User: The target is an MmcQ/YjbR family DNA-binding protein from Actinomycetes.

Target sequence: MITEDTARELALALPGAIEQDHHGFPSFRVNGRIFATLPQPDRLRAMLDEPEIRTAASEHPEACTEYYWGKRLACVEIDLAGTDAELVRDLLAQAWEHQAHR

Starting nanobody sequence: EVQLVESGGGLVQPGGSLRLSCAASGFIVGLRSVGWFRQAPGQEREFVALISSTGGRTDYSDSARGRFTISRDNAKNTVYLQMNSLKPEDTGVYFCAALTFLLRSGGFTARYWGQGTQVTVSS

Modelled complex:
């Protein structure tokens, strides 16, 4: 289990990361692109590529769920109650690197 | 794009040493686990060593432990494999790989691979 504040700290520790409002909830951005959001205090969304989304959901089903926008696989949704800081740090870093070089 | 470029392979006599380098771009070496793997002809690619994202913890295969040392230089965005006391059975193509996040199933999945560098240990 980790807190919203810990998830925020981990996201903002990444190079060039900034926090901005996104429709009433926090988003975390690099080079103007969202790599993660906190739509609810216990829900973190990380913008990984499709293979990493599927791997996260299959390997950590207690915390990670494939999240879709319609038919498109969009991100991994992370239940902060069901995970730890090490996994969240890795998922955020991988989401960051996916967006930082676009 | 993520790229990994291995270098430092070559021909060496038994008992010799080599230092392999893996120069990374498109990710930050200190933020992602990185591993070295090797493949001899006709065999499957096997794990050699890894350095984890968190705390820089290292792990080795039984054949590498005590002879090989994985390390990283975050300023150069590079991972190294120091190989000492080389044996003919260490011969193969050595690959570095950017690994996924730590898996709760007890392993890692390689996400991005380098093209490899040949190591030949022969008298």
């Amino acid at each position: 289990m980790i807190t919203e504040d810990t998830a925020r700290e981990l996201a903002l520790a990444l190079p060039g990361a900034i926090e901005q409002d996104h429709h009433g909830f926090p988003s975390f951005r690099v080079n103007g692109r969202i790599f993660a959001t906190l739509p609810q205090p216990d829900r973190l969304r990380a913008m990984l590529d499709e293979p990493e989304i599927r791997t996260a959901a299959s390997e950590h089903p207690e915390a990670c769920t494939e999240y879709y926008w319609g038919k498109r696989l969009a991100c991994v949704e992370i239940d902060l109650a069901g995970t730890d800081a090490e996994l969240v740090r890795d998922l955020l870093a991988q989401a960051w690197e996916h967006q930082a070089h676009r | 794009e993520v790229q990994l470029v291995e270098s430092g392979g070559g021909l060496v006599q038994p008992g010799g040493s080599l230092r392999l380098s893996c120069a990374a771009s498109g990710f930050i070496v200190g933020l992602r686990s990185v591993g070295w793997f090797r493949q001899a002809p006709g065999q499957e690619r096997e794990f050699v060593a890894l350095i984890s994202s968190t705390g820089g913890r290292t792990d080795y295969s039984d054949s590498a432990r005590g002879r090989f040392t994985i390390s990283r230089d975050n300023a150069k965005n590079t991972v190294y494999l120091q190989m000492n006391s080389l044996k003919p059975e260490d011969t193969g193509v050595y690959f570095c790989a950017a690994l996924t996040f730590l898996l709760r199933s007890g392993g890692f999945t390689a996400r991005y691979w380098g093209q490899g560098t040949q190591v030949t240990v022969s008298s």

All structures and binding outcomes here are computed predictions, not measurements.

The first design replaces two binder residues: G26T in CDR1 and L102W in CDR3. The backbones of G26 and L102 hydrogen-bond to target H101 and H60, respectively. Is this variant going to bind worse than the starting baseline?

Model: Yes, far worse in the prediction, with no reliable bound pose. Threonine may restrict a backbone that needs glycine, or tryptophan may be too bulky. Neither replacement is kept.

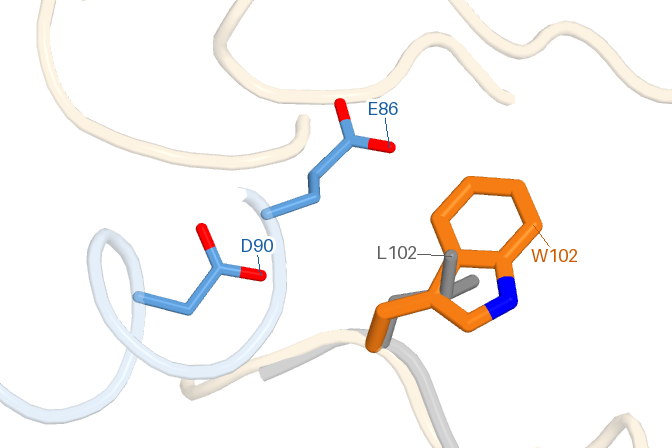
L102W near target E86 and D90, with the old side chain gray, the new one orange and target residues blue. These views use one predicted model apiece and draw its polar contacts as dashes; the text counts only contacts that most of the models share.

User: Binder R57 has no steady target contact, while R111 forms a salt bridge with target D49. R57Y with R111Y: good idea or bad idea?

Model: Bad idea; predicted binding drops sharply, so the baseline stands. The complex is too uncertain to read contacts from, but losing the positive charge beside target D49 is a plausible cause.

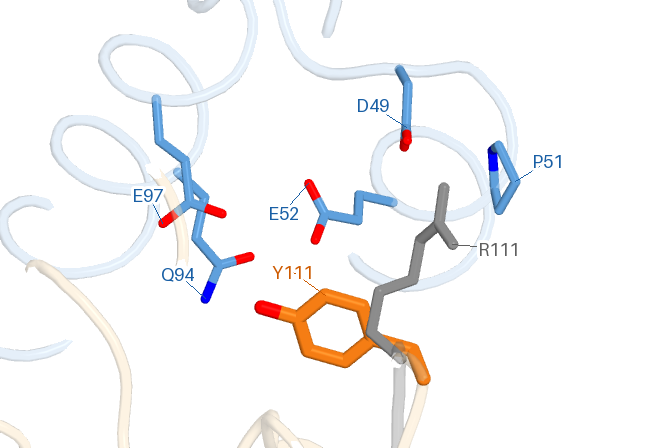
R111Y overlaid on the earlier design's pose, near target D49, P51 and E52.

User: Binder V34, in CDR1, makes no lasting contact with the target. Describe the change in predicted affinity from V34M.

Model: Predicted affinity holds about steady, and V34 stays. Methionine makes no lasting contact either, which may explain the tolerance. Binder L31 gains packing against target W96, without evident benefit.

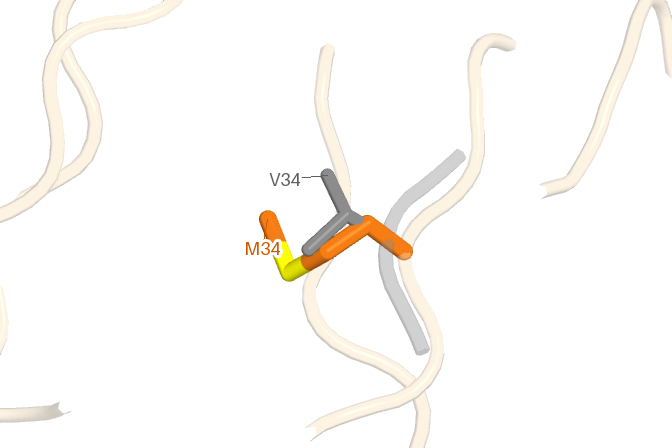
V34M, with no target residue close enough to draw.

User: Binder R32 forms salt bridges with target E52 and E97 and rests against Q94; binder R111 pairs with target D49. Is R32T with R111H favourable or unfavourable?

Model: Strongly unfavourable, as computed, and both are dropped. No dependable pose emerges. Threonine is neutral and histidine mostly so, which probably leaves this acidic patch without its positive partners.

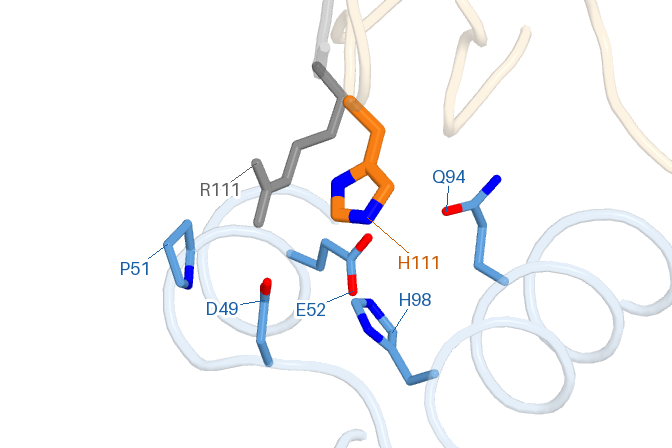
R111H near target D49, P51, E52 and Q94.

User: Binder T54 grazes target E86, R89 and D90. Binder F101 nestles among target T55, A56, H60, L87, D90 and L91. Does T54Q with F101G bring stronger binding than the baseline?

Model: No, modelled binding weakens greatly, and the baseline holds. The nanobody's placement becomes uncertain. Glycine removes the ring that fits between the target's helices, the likelier cause, although T54Q could contribute.

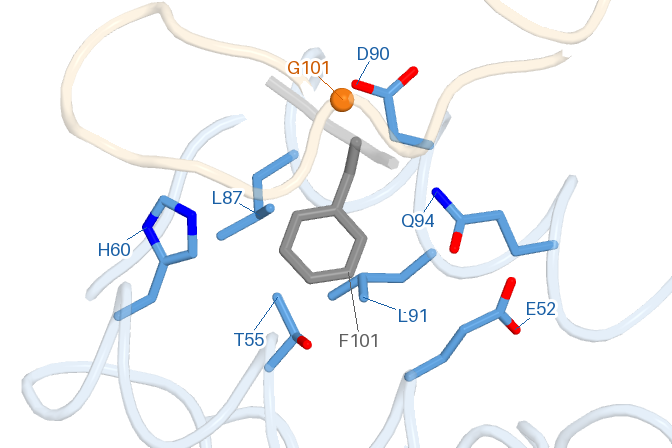
F101G among target T55, H60, L87 and L91.

User: Binder I28 lies against target P15 and W96, and F101 occupies that pocket between the helices. Is I28M with F101K predicted to strengthen or weaken binding?

Model: Predicted to weaken it severely, so neither is retained. There is no trustworthy pose to inspect. Burying lysine's charge beside the target's leucines would probably be costly, but I28M's share is unknown.

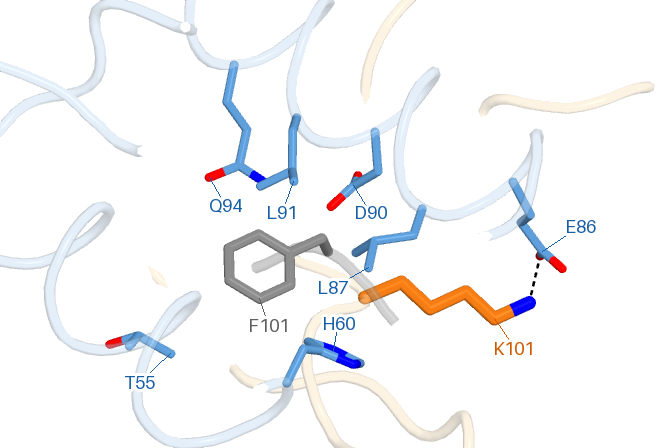
F101K among target T55, H60, L87, D90 and L91.

User: Binder L99, in CDR3, only brushes target Q94. Is the L99V variant going to bind worse?

Model: Yes, it is predicted to bind far worse, and L99 stays. No clear binding arrangement remains, which such a faint contact cannot explain. Perhaps leucine supports the shape of CDR3 in a way the shorter, beta-branched valine cannot.

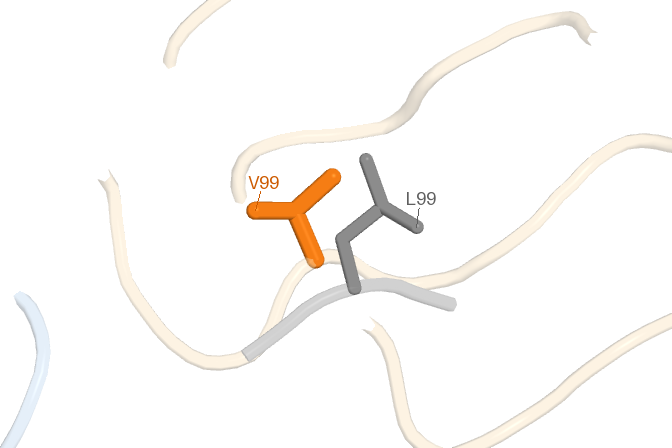
L99V, with no target residue within drawing distance.

User: Neither binder G56, in CDR2, nor F108, in CDR3, steadily touches the target. G56S with F108Y: good idea or bad idea?

Model: Good idea; predicted affinity rises, and this becomes the baseline. S56 still has no steady contact, while Y108 just reaches target E86. Its hydroxyl may suit that polar neighbour, but the contacts hardly explain the gain, and neither replacement can be credited alone.

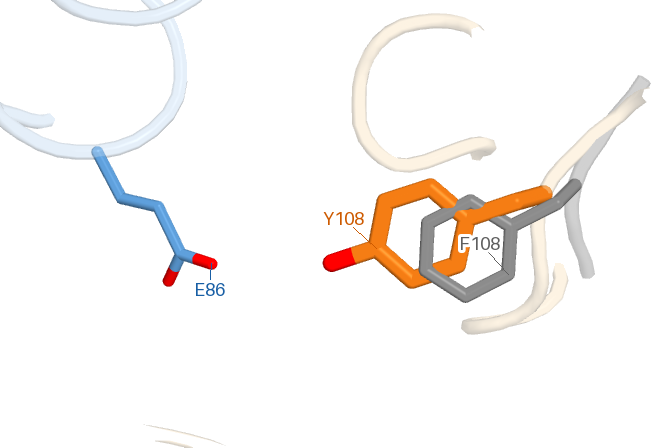
F108Y beside target E86.

User: Binder F27 packs against target E97, which binder Y112 touches lightly. How does predicted affinity change with F27K and Y112K?

Model: Predicted affinity falls steeply, and both aromatics stay. Although lysines might seem to suit a glutamate, no convincing complex forms. The rings may provide packing or loop support that a flexible, charged chain cannot.

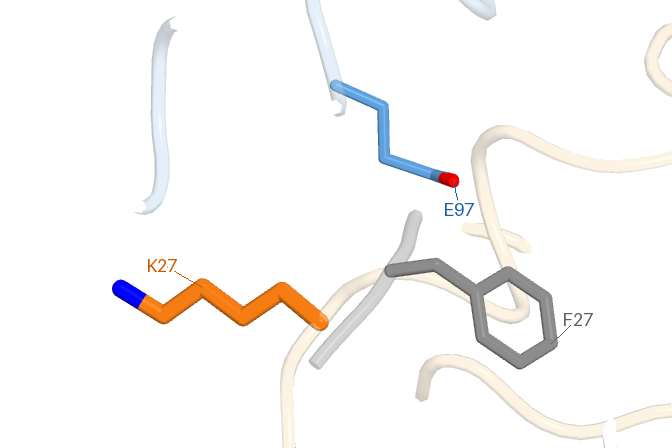
F27K overlaid on the earlier design's pose, beside target E97.

User: In the baseline, binder L31 sits against target L14 and W96, while F101 fills the pocket containing target L87 and L91. State whether L31I with F101L is favourable or unfavourable.

Model: Highly unfavourable in the prediction, so the baseline is unchanged. The pose is unresolved. Both replacements remain hydrophobic, suggesting that size and shape matter at one or both positions.

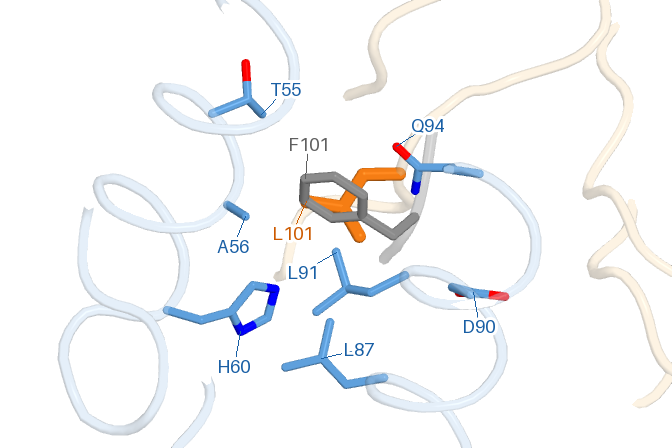
F101L among target T55, A56, H60, L87 and L91.

User: Binder T100 skims target Q94, and the backbone of binder L102 hydrogen-bonds to target H60. Does T100P with L102P give stronger binding than the baseline?

Model: No, computed binding is much weaker, and the prolines are discarded. P102 keeps the backbone bond, P100 gains one to target Q94, and binder R104 bonds to the backbone of target E59. However, binder I28 loses target W96 and binder F101 loses target L87. Prolines flanking F101 may distort its fit more than added hydrogen bonds can offset.

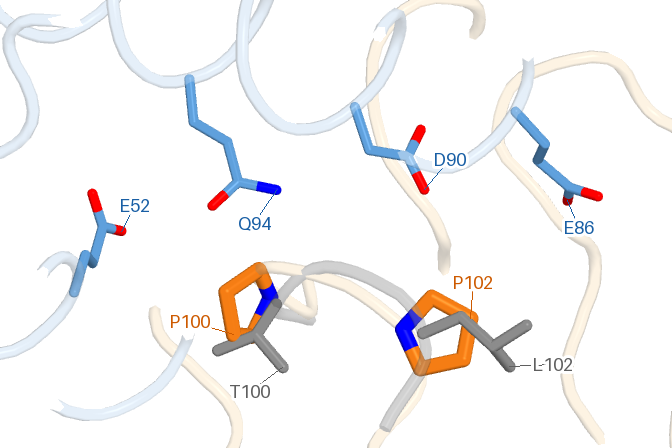
T100P and L102P near target E52, E86, D90 and Q94.

User: Binder F101 contacts target T55, A56, H60, L87, D90 and L91. Is F101Q alone predicted to strengthen or weaken binding?

Model: Predicted to weaken it greatly, so F101 remains. Glutamine packs only against target T55. Binder T100 picks up contacts with target E52 and Q94, while binder R32 loses its packing on that Q94. This design isolates position 101 and suggests that a polar amide cannot stand in for the broad, nonpolar ring.

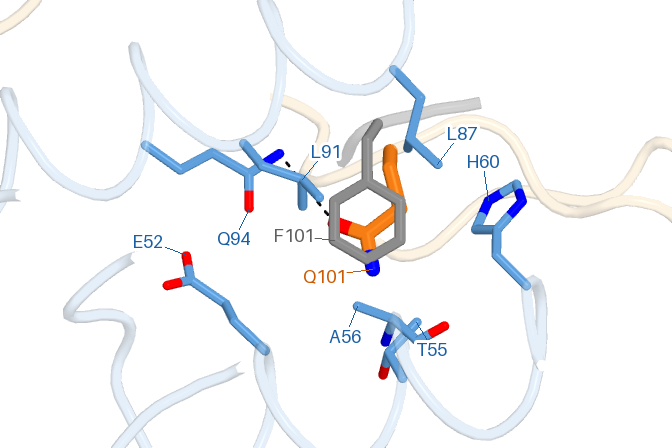
F101Q among target T55, A56, H60, L87 and L91.

User: Binder S33, in CDR1, has no stable contact, and R111 pairs with target D49. Is the variant with S33N and R111K going to bind worse?

Model: No, it is predicted to bind better, and both join the baseline. N33 hydrogen-bonds to target D90. K111 keeps the bridge to target D49 and adds a salt bridge and packing with E52. Asparagine's longer reach and lysine's smaller charged tip may both help.

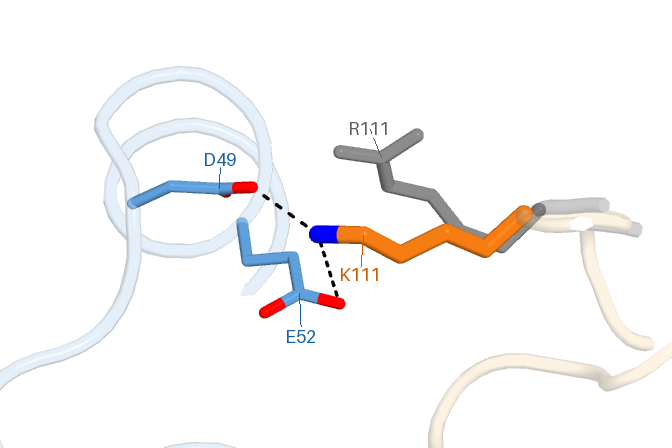
R111K beside target D49 and E52.

User: Binder T54 now rests against target R89, and binder K111 bridges target D49 and E52. T54E with K111Y: good idea or bad idea?

Model: Bad idea; expected binding drops a long way, and neither is adopted. E54 forms a salt bridge with target R89, but Y111 retains only packing against target E52. The new ion pair apparently cannot repay the lost ones, consistent with the other designs that remove the charge at 111.

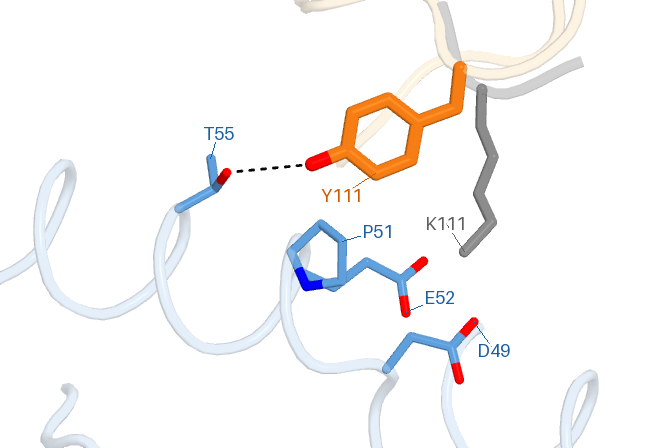
K111Y near target D49, P51, E52 and T55.

User: Binder L31 contacts target L14 and W96, while T100 grazes target Q94. Describe the change in predicted affinity from L31G with T100Q.

Model: Predicted affinity falls sharply, leaving the baseline in place. G31 only brushes target D90, A93 and Q94. Q100 packs against target E52, and binder Y112 gains a hydrogen bond and packing with target E97. Losing leucine's hydrophobic contacts probably outweighs those additions.

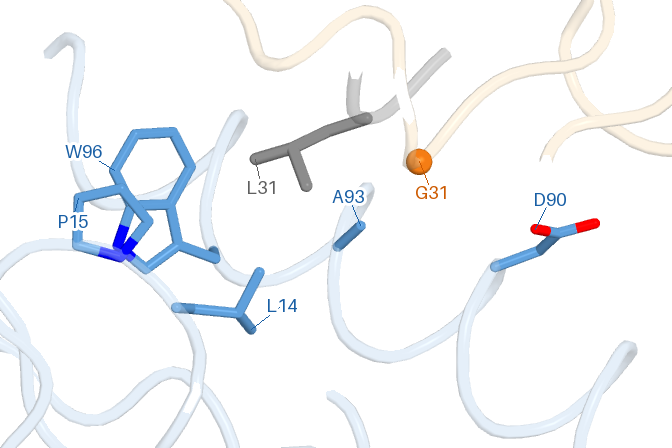
L31G near target L14, P15, A93 and W96.

User: Binder L102 holds target H60 through a backbone hydrogen bond. Does L102R bring about stronger binding than the baseline?

Model: Yes, stronger binding is predicted, and R102 enters the baseline. The backbone bond persists, binder Y112 gains a hydrogen bond to target E97, and binder F101 loses its packing against target D90. Arginine may suit the acidic surroundings, including target E86, but it makes no salt bridge, so the reason is uncertain.

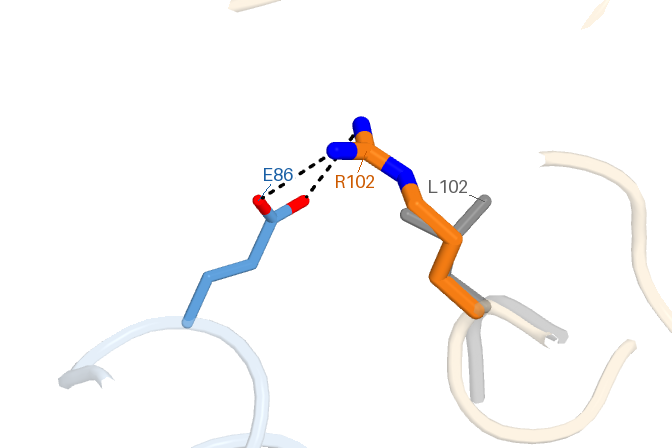
L102R near target E86.

User: Binder N33 hydrogen-bonds to target D90. Is N33T predicted to strengthen or weaken binding?

Model: Predicted to weaken it, so N33 is kept. Threonine scarcely reaches target D90, and the bond from binder Y112 to target E97 also disappears. Like the original serine, threonine seems too short for the hydrogen bond that asparagine makes.

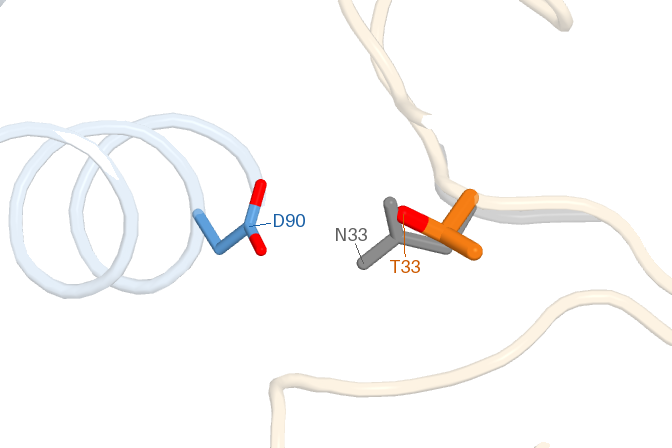
N33T beside target D90.

User: Which design is best overall, and what does this target want from a binder?

Model: The best design carries S33N, G56S, L102R, F108Y and R111K, and is predicted to bind far better than the start.

Its sequence: EVQLVESGGGLVQPGGSLRLSCAASGFIVGLRNVGWFRQAPGQEREFVALISSTGSRTDYSDSARGRFTISRDNAKNTVYLQMNSLKPEDTGVYFCAALTFRLRSGGYTAKYWGQGTQVTVSS

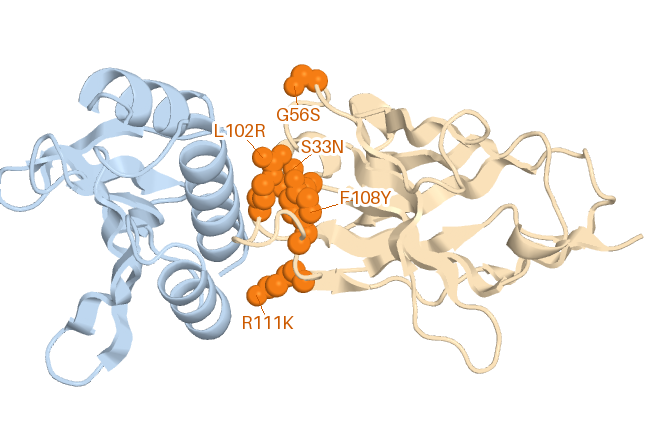
The final complex, with the target pale blue, the binder pale orange and side chains that differ from the start as orange spheres.

The predictions favour well-fitted hydrophobic anchors surrounded by positive charges. Binder position 101 does best as phenylalanine, seated among target T55, A56, H60, L87 and L91. In CDR1, L31 covers target L14 and W96, I28 also meets target W96, and F27 lies against target E97.

Around these anchors, the target is largely acidic. In the final model, binder R32 pairs with target E52 and E97, K111 with target D49 and E52, R57 with target E86, and R104 with target E62. Arginine is also favoured at binder 102, whose backbone holds target H60. At binder 33, asparagine is favoured, joining binder S53 in hydrogen bonding to target D90.

The predictions argue most directly against glutamine at binder 101, valine at 99 and threonine at 33. Paired replacements also caution against removing the charge at 32 or 111, altering L31, swapping the aromatics at 27 and 112 for lysines, or flanking F101 with prolines. New polar contacts do not rescue predicted binding in the designs that give up anchor packing or the charge at 111.